Tuning a nanobody against a GIY-YIG nuclease

The starting design is a 114-residue nanobody that sits against a mostly helical surface of a GIY-YIG nuclease family protein from Bradyrhizobium elkanii, or possibly one domain of that protein.

Target sequence: MKRCKVCEPRWCGATWLYVATARAGNYPVKVGISGSVGARMATHRKKEGRRGIYAAHRVEFNCEYLAAQAETIALNDLRNSDVNVKGDWFSCSTDRAIKAVNDAASLVAP

Starting nanobody: QVQLVESGGGLVQAGGSLRLSCAASGSISSVDIVGWYRQAPGKQRELVAAIFSSGGIFYADSVKGRFTLSRDNAKNTVYLQMNSLKPEDTAVYYCNVISRGRYWGQGTQVTVSS

Predicted starting complex, target first:
């Protein structure tokens, strides 16, 4: 298995930075990373007991390390200005979380 | 349309300080992202510090505690205060504004001698 030059010594593949929200409303919203967004949404639905959770937005990275950097930047952005409800769930609009994710992605890969 | 001019670079001994400025010709909105990047010869450009659209500030781990980003809204200028400089900080430093489009300055050289 070929190692990513950025992720060395770790094996690395495509990773998405996503915004999750429930079908019934905009908040709370979650920002996270996953190699499989669909499977991750199913996990969220089980853990939160909410069948409507889906990925409202995603940005693809070719490297888990870059996705993790972008996640860190996006979470830093949200934590500076928005109310954290639980873990990486925030009391903000989906649009606000999408903006944080897109800003972070722009900063990581200019 | 925003035009950006970086200044404040130069030659400094290790352990010294420099203050970089990024002056904008037009207003920088409070929702615009301002970033400082650096590029050493033969290396990829890397993010050093940024002001988010929320107003929060991010620092790369390699500069955390040594560099401080600030802005002066009256002067449409963003500053990068660089303390405890190391030879590894030697690079061309670029200011970047992200709004509807992405705008770059021409860069300012920082050289840190041992």
């Amino acid at each position: 298995m070929k190692r990513c030059k950025v992720c060395e010594p770790r094996w690395c593949g495509a990773t998405w930075l996503y915004v999750a929200t429930a079908r019934a409303g905009n908040y709370p919203v979650k920002v996270g990373i996953s190699g499989s967004v669909g499977a991750r949404m199913a996990t969220h639905r089980k853990k939160e007991g909410r069948r409507g959770i889906y990925a409202a937005h995603r940005v693809e990275f070719n490297c888990e390390y870059l996705a993790a950097q972008a996640e860190t930047i996006a979470l830093n952005d949200l934590r500076n200005s928005d109310v954290n409800v639980k873990g990486d769930w925030f009391s903000c609009s989906t649009d606000r979380a999408i903006k944080a994710v897109n800003d972070a992605a722009s900063l990581v890969a200019p | 349309q925003v035009q950006l001019v970086e200044s404040g670079g130069g030659l400094v001994q290790a352990g010294g300080s420099l203050r970089l400025s990024c002056a904008a010709s037009g207003s920088i909105s409070s929702v615009d992202i301002v970033g400082w990047y650096r590029q050493a010869p033969g290396k990829q450009r890397e993010l050093v510090a940024a002001i988010f659209s929320s107003g929060g500030i991010f620092y790369a781990d390699s500069v955390k505690g040594r560099f401080t980003l600030s802005r002066d809204n009256a002067k449409n200028t963003v500053y990068l205060q660089m303390n405890s400089l190391k030879p590894e900080d030697t690079a061309v430093y670029y200011c970047n504004v992200i709004s509807r489009g992405r705008y770059w300055g021409q860069g300012t050289q920082v050289t840190v001698s041992s």

Residues are numbered sequentially along each chain, not by an antibody scheme. All structures and binding changes here are computational predictions, not laboratory observations.

The nanobody's Ile33, Leu47, Ala50 and Phe52 gather around the target's Leu107, while its Phe52 and Phe58 rest on the target's Ile73. Two CDR2 serines, Ser53 and Ser54, hydrogen bond to the target's Asp103 and Asp77 respectively. Nanobody residues Tyr37, Arg102 and Trp104 meet Pro110 at the end of the target chain. Each candidate is made from, and compared with, the best design so far, called the parent sequence.

The first candidate is Ala50Lys, in CDR2, where the alanine packs against the target's Leu107. It is predicted to weaken binding sharply. No reliable bound arrangement emerges, probably because a long, charged side chain fits poorly in a snug hydrophobic spot.

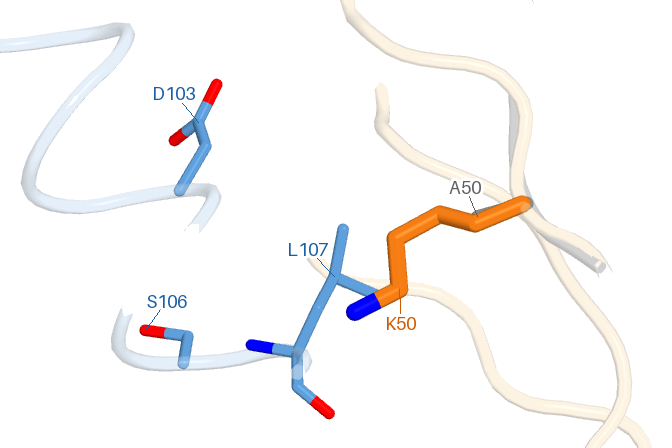
Ala50Lys overlaid on the parent's pose near Asp103, Ser106 and Leu107, with the old side chain gray, the new one orange and target residues blue. Throughout, dashed lines are the polar contacts of just the one model drawn; the text follows the consensus of the predictions, so the two can differ.

Arg102Glu replaces a CDR3 arginine that hydrogen bonds to the backbone of the target's Ser106 and lies against Pro110. Predicted affinity is lower, and the variant's placement is uncertain. Arginine can donate a hydrogen bond to a backbone carbonyl and glutamate cannot, which may explain the loss.

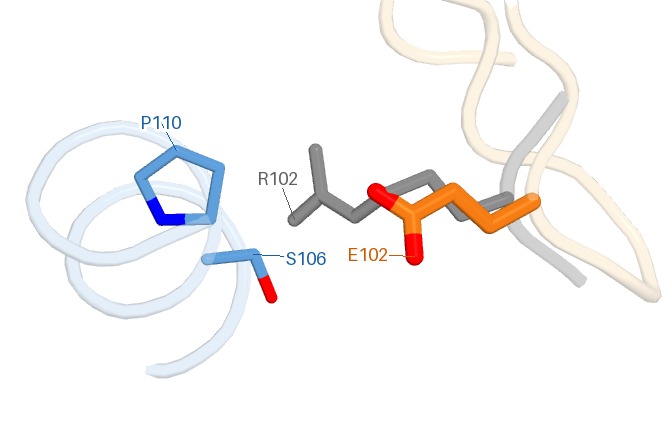
Arg102Glu superimposed on the parent's pose, beside the target's Ser106 and Pro110.

Phe58Val swaps out the CDR2 ring that rests on the target's Ile73. This is predicted to diminish binding greatly, and no convincing complex forms. Valine is hydrophobic too, but likely too short to cover the same surface.

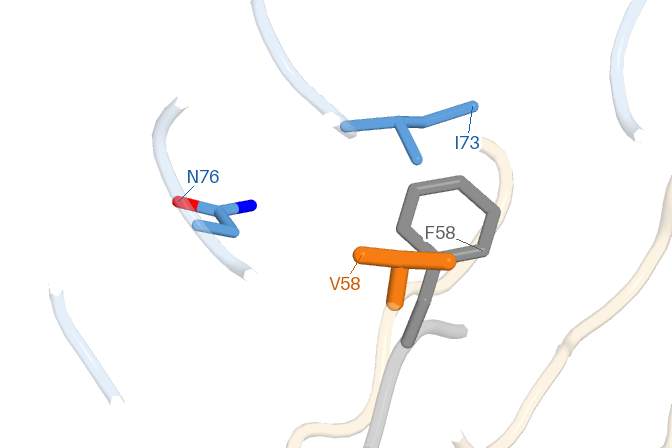
Phe58Val with the target's Ile73 and Asn76.

Arg102Met revisits the arginine that touches the target's Ser106 and Pro110. Predicted affinity is much lower, with no dependable pose. Methionine keeps a long, flexible chain but lacks the polar tip, so length alone seems insufficient.

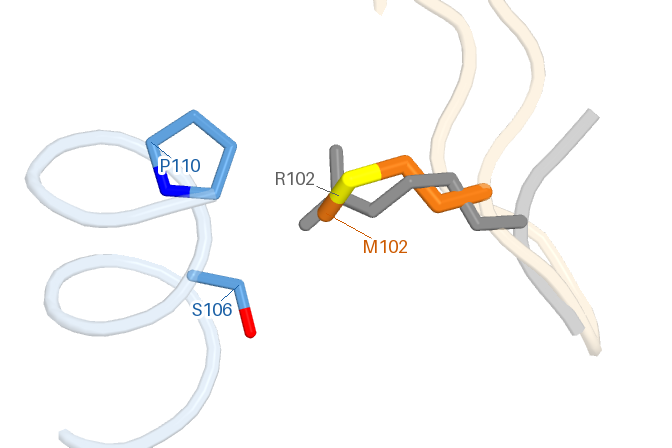
Arg102Met with the target's Ser106 and Pro110.

The next candidate pairs Ala50Ser with Ile57Val, both in CDR2. The alanine sits on the target's Leu107, and the isoleucine only grazes Asn76 and Asn80. Together they are predicted to weaken binding. Ser50 still meets Leu107, and the backbone of Val57 gains a hydrogen bond to Asn76. A hydroxyl in hydrophobic surroundings could be the cost, but the two effects cannot be separated.

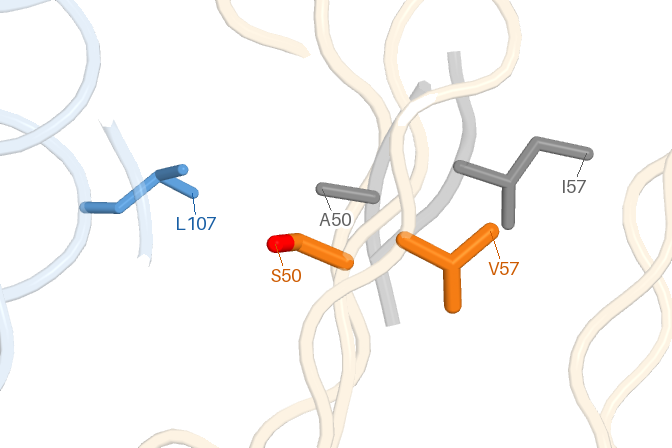
Ile57Val and Ala50Ser, with the target's Leu107.

Phe58Tyr and Arg102Gln alter both the ring on the target's Ile73 and the arginine at Ser106 and Pro110. Predicted affinity falls. Tyr58 touches Thr72 as well as Ile73, and the nanobody's Leu47 also reaches Ile73. Gln102 stays on Pro110 but lacks the hydrogen bond to Ser106, a loss that may outweigh the added packing.

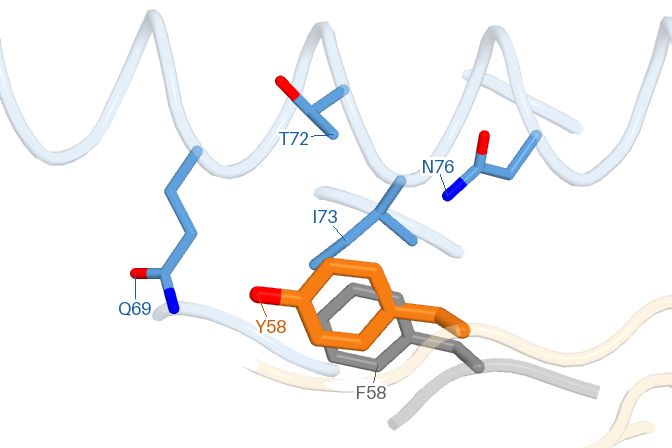
Phe58Tyr among the target's Gln69, Thr72, Ile73 and Asn76.

Gly56Thr adds a side chain where CDR2 only brushes the target's Asn80. The mutation is predicted to diminish binding. Threonine packs against Asp77 and Asn80 without hydrogen bonding to either, so it may be covering polar groups while offering them nothing in return.

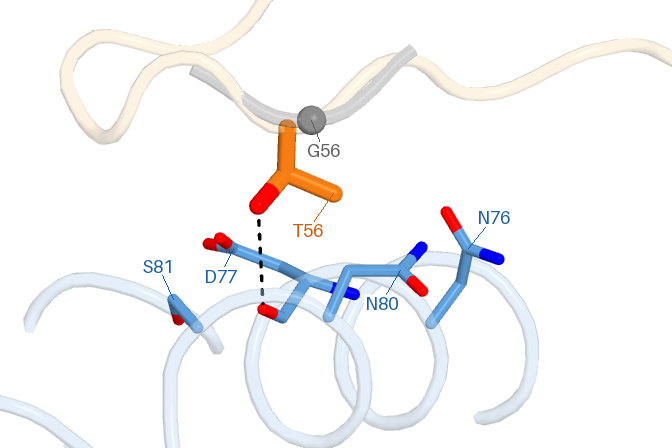
Gly56Thr facing the target's Asn76, Asp77, Asn80 and Ser81.

Ser54Asn comes with Phe58Ile, changing the serine bonded to the target's Asp77 and the ring on Ile73. Predicted affinity drops steeply, and the model cannot place the nanobody with confidence. Either mutation could be responsible, though the result echoes the earlier loss of the ring at position 58.

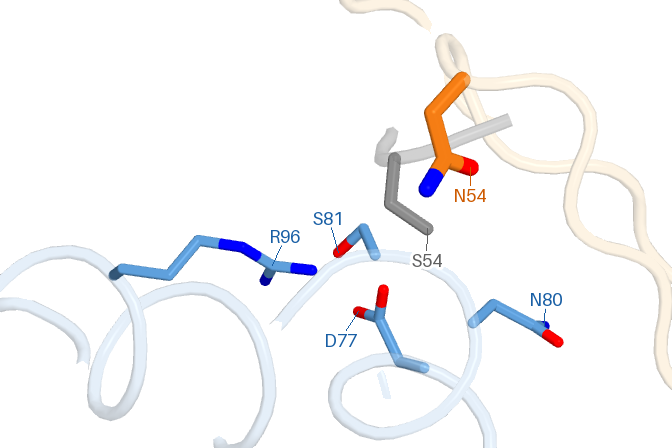
Ser54Asn laid onto the parent's pose, near the target's Asp77, Asn80, Ser81 and Arg96.

Gly56Asn returns to the glycine that skims the target's Asn80. It is predicted to strengthen binding, and this candidate becomes the parent sequence. Asn56 hydrogen bonds to both the backbone and side chain of Asp77 and to Ser81, while packing on Asn80. Its amide can donate and accept hydrogen bonds, and apparently has the reach and geometry that threonine lacks.

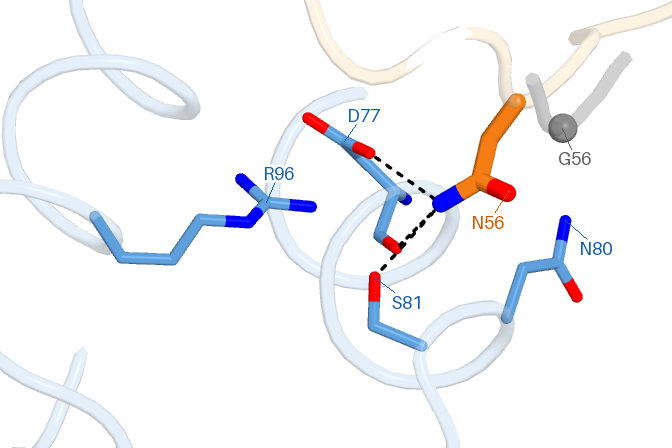
Gly56Asn with the target's Asp77, Asn80, Ser81 and Arg96.

Arg102Glu is now tried in the new parent, whose arginine still contacts the target's Ser106 and Pro110. Here predicted affinity is far lower. The glutamate keeps the Pro110 contact but not the bond to Ser106, which again points to the value of arginine's hydrogen-bonding tip.

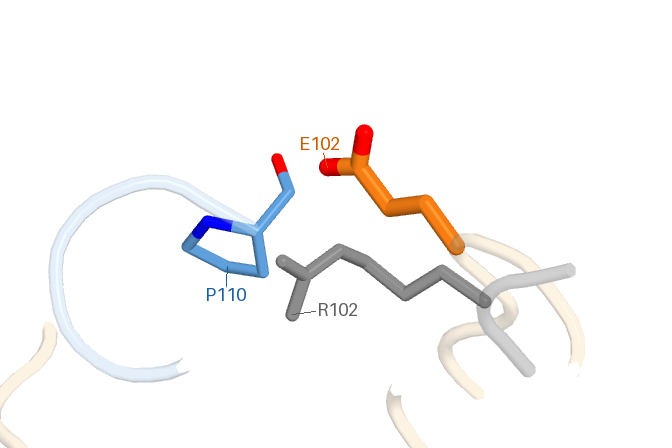
Arg102Glu beside the target's Pro110, with the parent laid onto the variant's pose.

Ile33Gln and Asn56Leu change a CDR1 isoleucine lying on the target's Asp103 and Leu107, and the asparagine bonded to Asp77 and Ser81. The pair is predicted to weaken binding severely, leaving no trustworthy pose. Both are plausible mismatches, since one brings a polar group to Leu107 and the other brings hydrocarbon to a polar patch.

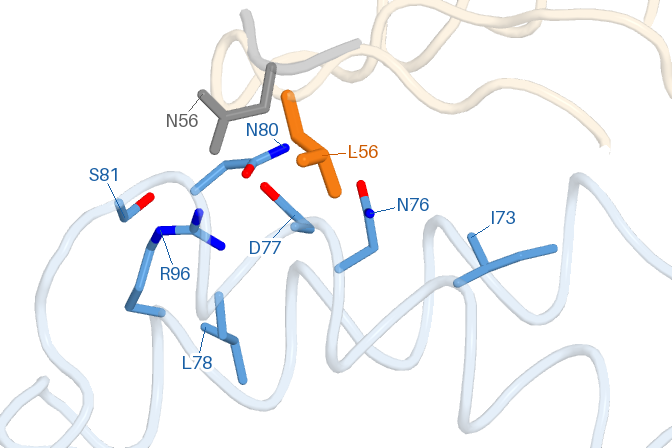
Asn56Leu overlaid on the parent's pose, near target residues including Asp77, Asn80 and Ser81.

Ile33Glu changes only the isoleucine on the target's Asp103 and Leu107. Predicted affinity is much lower, and the binding mode is unresolved. A carboxylate here would probably repel Asp103 and make a poor neighbor for the leucine.

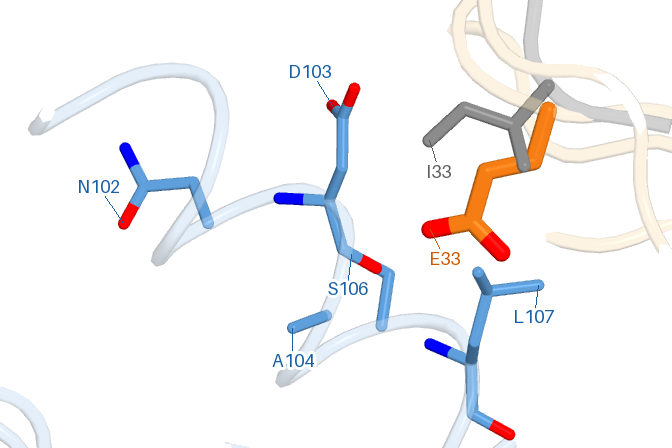
Ile33Glu superimposed on the parent's pose, near target residues including Asp103, Ser106 and Leu107.

Asn56Lys and Ile98Lys replace the asparagine bonded to the target's Asp77 and Ser81, and a CDR3 isoleucine that rests on Ser106. This candidate is predicted to diminish binding greatly. Lys56 packs on Asp77 and bonds to the backbone of Arg79, while Lys98 and the nanobody's Arg102 pack on Ser106. However, the asparagine's bonds are gone, as are those from Ser53 to Asp103 and Ser54 to Asp77. The long side chains may unseat CDR2, which would show that positive charge near an aspartate is not enough.

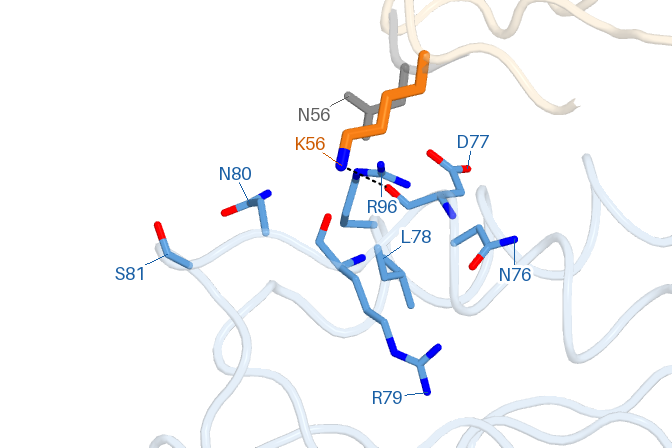
Asn56Lys with nearby target residues, including Asp77, Arg79, Asn80 and Ser81.

Ile33Val and Ile57Tyr alter the isoleucine on the target's Asp103 and Leu107, and the one grazing Asn76 and Asn80. They are predicted to boost binding, and both pass into the parent sequence. Val33 keeps the same partners, while Tyr57 hydrogen bonds to Asn80 through its own backbone. The pair may let the loops settle more comfortably, but neither mutation can be credited alone.

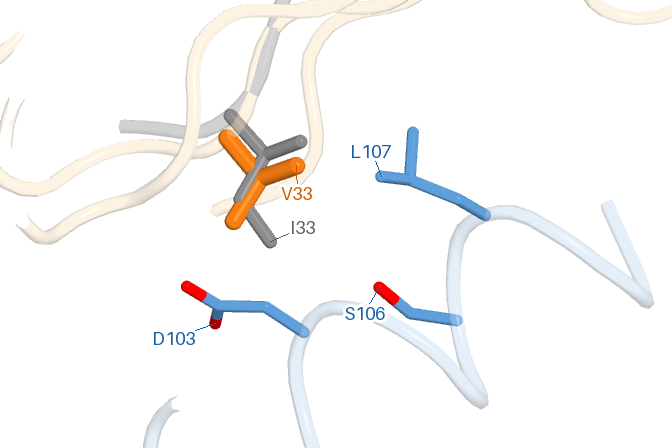
Ile33Val with the target's Asp103, Ser106 and Leu107.

Gly35Val and Arg102Gly change a CDR1 glycine at the edge of the target's Leu107, and the arginine on Ser106 and Pro110. Predicted affinity is far lower. Val35 reaches Leu107, but the nanobody's Val33 loses it. Gly102 makes no lasting contact, and Trp104 comes away from Pro110. Crowding at the leucine and loss of the arginine could both contribute.

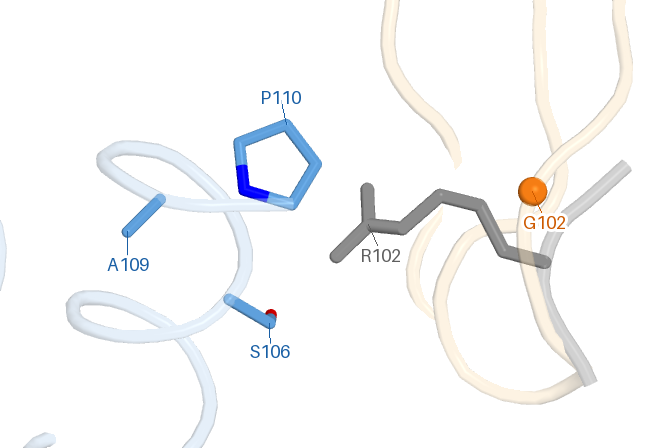
Arg102Gly with the target's Ser106, Ala109 and Pro110.

Ser53Lys with Arg102Ile replaces the serine that holds the target's Asp103 through backbone and side chain, along with the arginine bonded to Ser106. The combination is predicted to weaken binding drastically, and no credible complex results. Lysine may be too long to stand in for serine, and isoleucine has no side-chain donor, so either could be at fault.

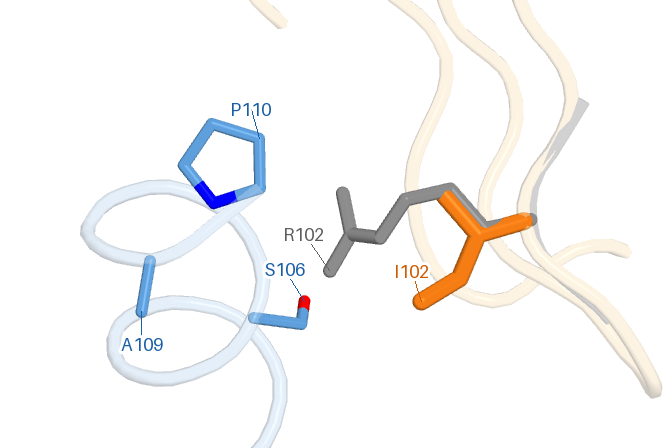
Arg102Ile laid onto the parent's pose, near the target's Ser106, Ala109 and Pro110.

Asp32Ala changes a CDR1 residue that has no persistent contact with the target. Predicted affinity is higher, and the mutation joins the parent sequence. Alanine makes no persistent contact either, so the contacts do not explain the gain. Removing a negative charge from a binder that faces two aspartates is one possible reason.

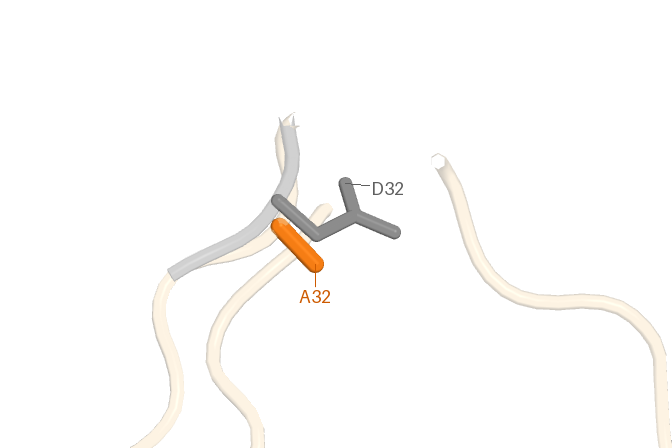
Asp32Ala, with no target residue close enough to be drawn.

Phe58Tyr is then tried alone, on a ring that now touches the target's Ile73 and Asn76. Predicted affinity is essentially unchanged, and the parent keeps its phenylalanine. Tyrosine makes the same contacts, suggesting that the ring is what counts. It also hints that Arg102Gln was the costly half of the earlier pair, although that parent was different.

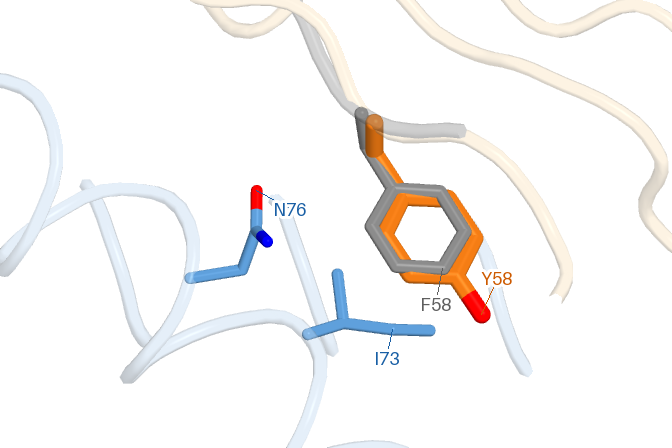
Phe58Tyr with the target's Ile73 and Asn76.

The best design overall carries Asp32Ala, Ile33Val, Gly56Asn and Ile57Tyr. Its interface is modelled with confidence, and its predicted affinity is far higher than that of the starting nanobody.

Final nanobody: QVQLVESGGGLVQAGGSLRLSCAASGSISSVAVVGWYRQAPGKQRELVAAIFSSGNYFYADSVKGRFTLSRDNAKNTVYLQMNSLKPEDTAVYYCNVISRGRYWGQGTQVTVSS

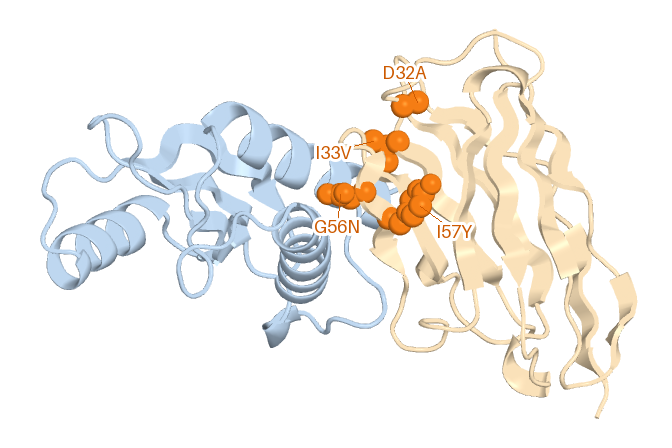
The whole final complex, with the target pale blue, the nanobody pale orange and side chains that differ from the start as orange spheres.

For this target, the predictions favor a close hydrophobic fit around its Leu107 and Ile73. On the nanobody, that means valine or isoleucine at 33, a small alanine at 50, the retained Leu47 and Phe52, and an aromatic ring at 58. The target's Asp77, Asn80, Ser81 and Asp103 appear best served by compact hydrogen-bonding residues, namely the nanobody's Ser53, Ser54 and Asn56, with the backbone of Tyr57 joining in. At the target's Ser106 and Pro110, the favored arrangement keeps the nanobody's Arg102, supported by Tyr37, Ile98 and Trp104. Alanine is preferred to aspartate at nanobody position 32.

The predictions argue against charge beside the target's Leu107, a smaller aliphatic side chain at nanobody position 58, bulk at 56 that leaves the polar patch unsatisfied, and every tested replacement of Arg102.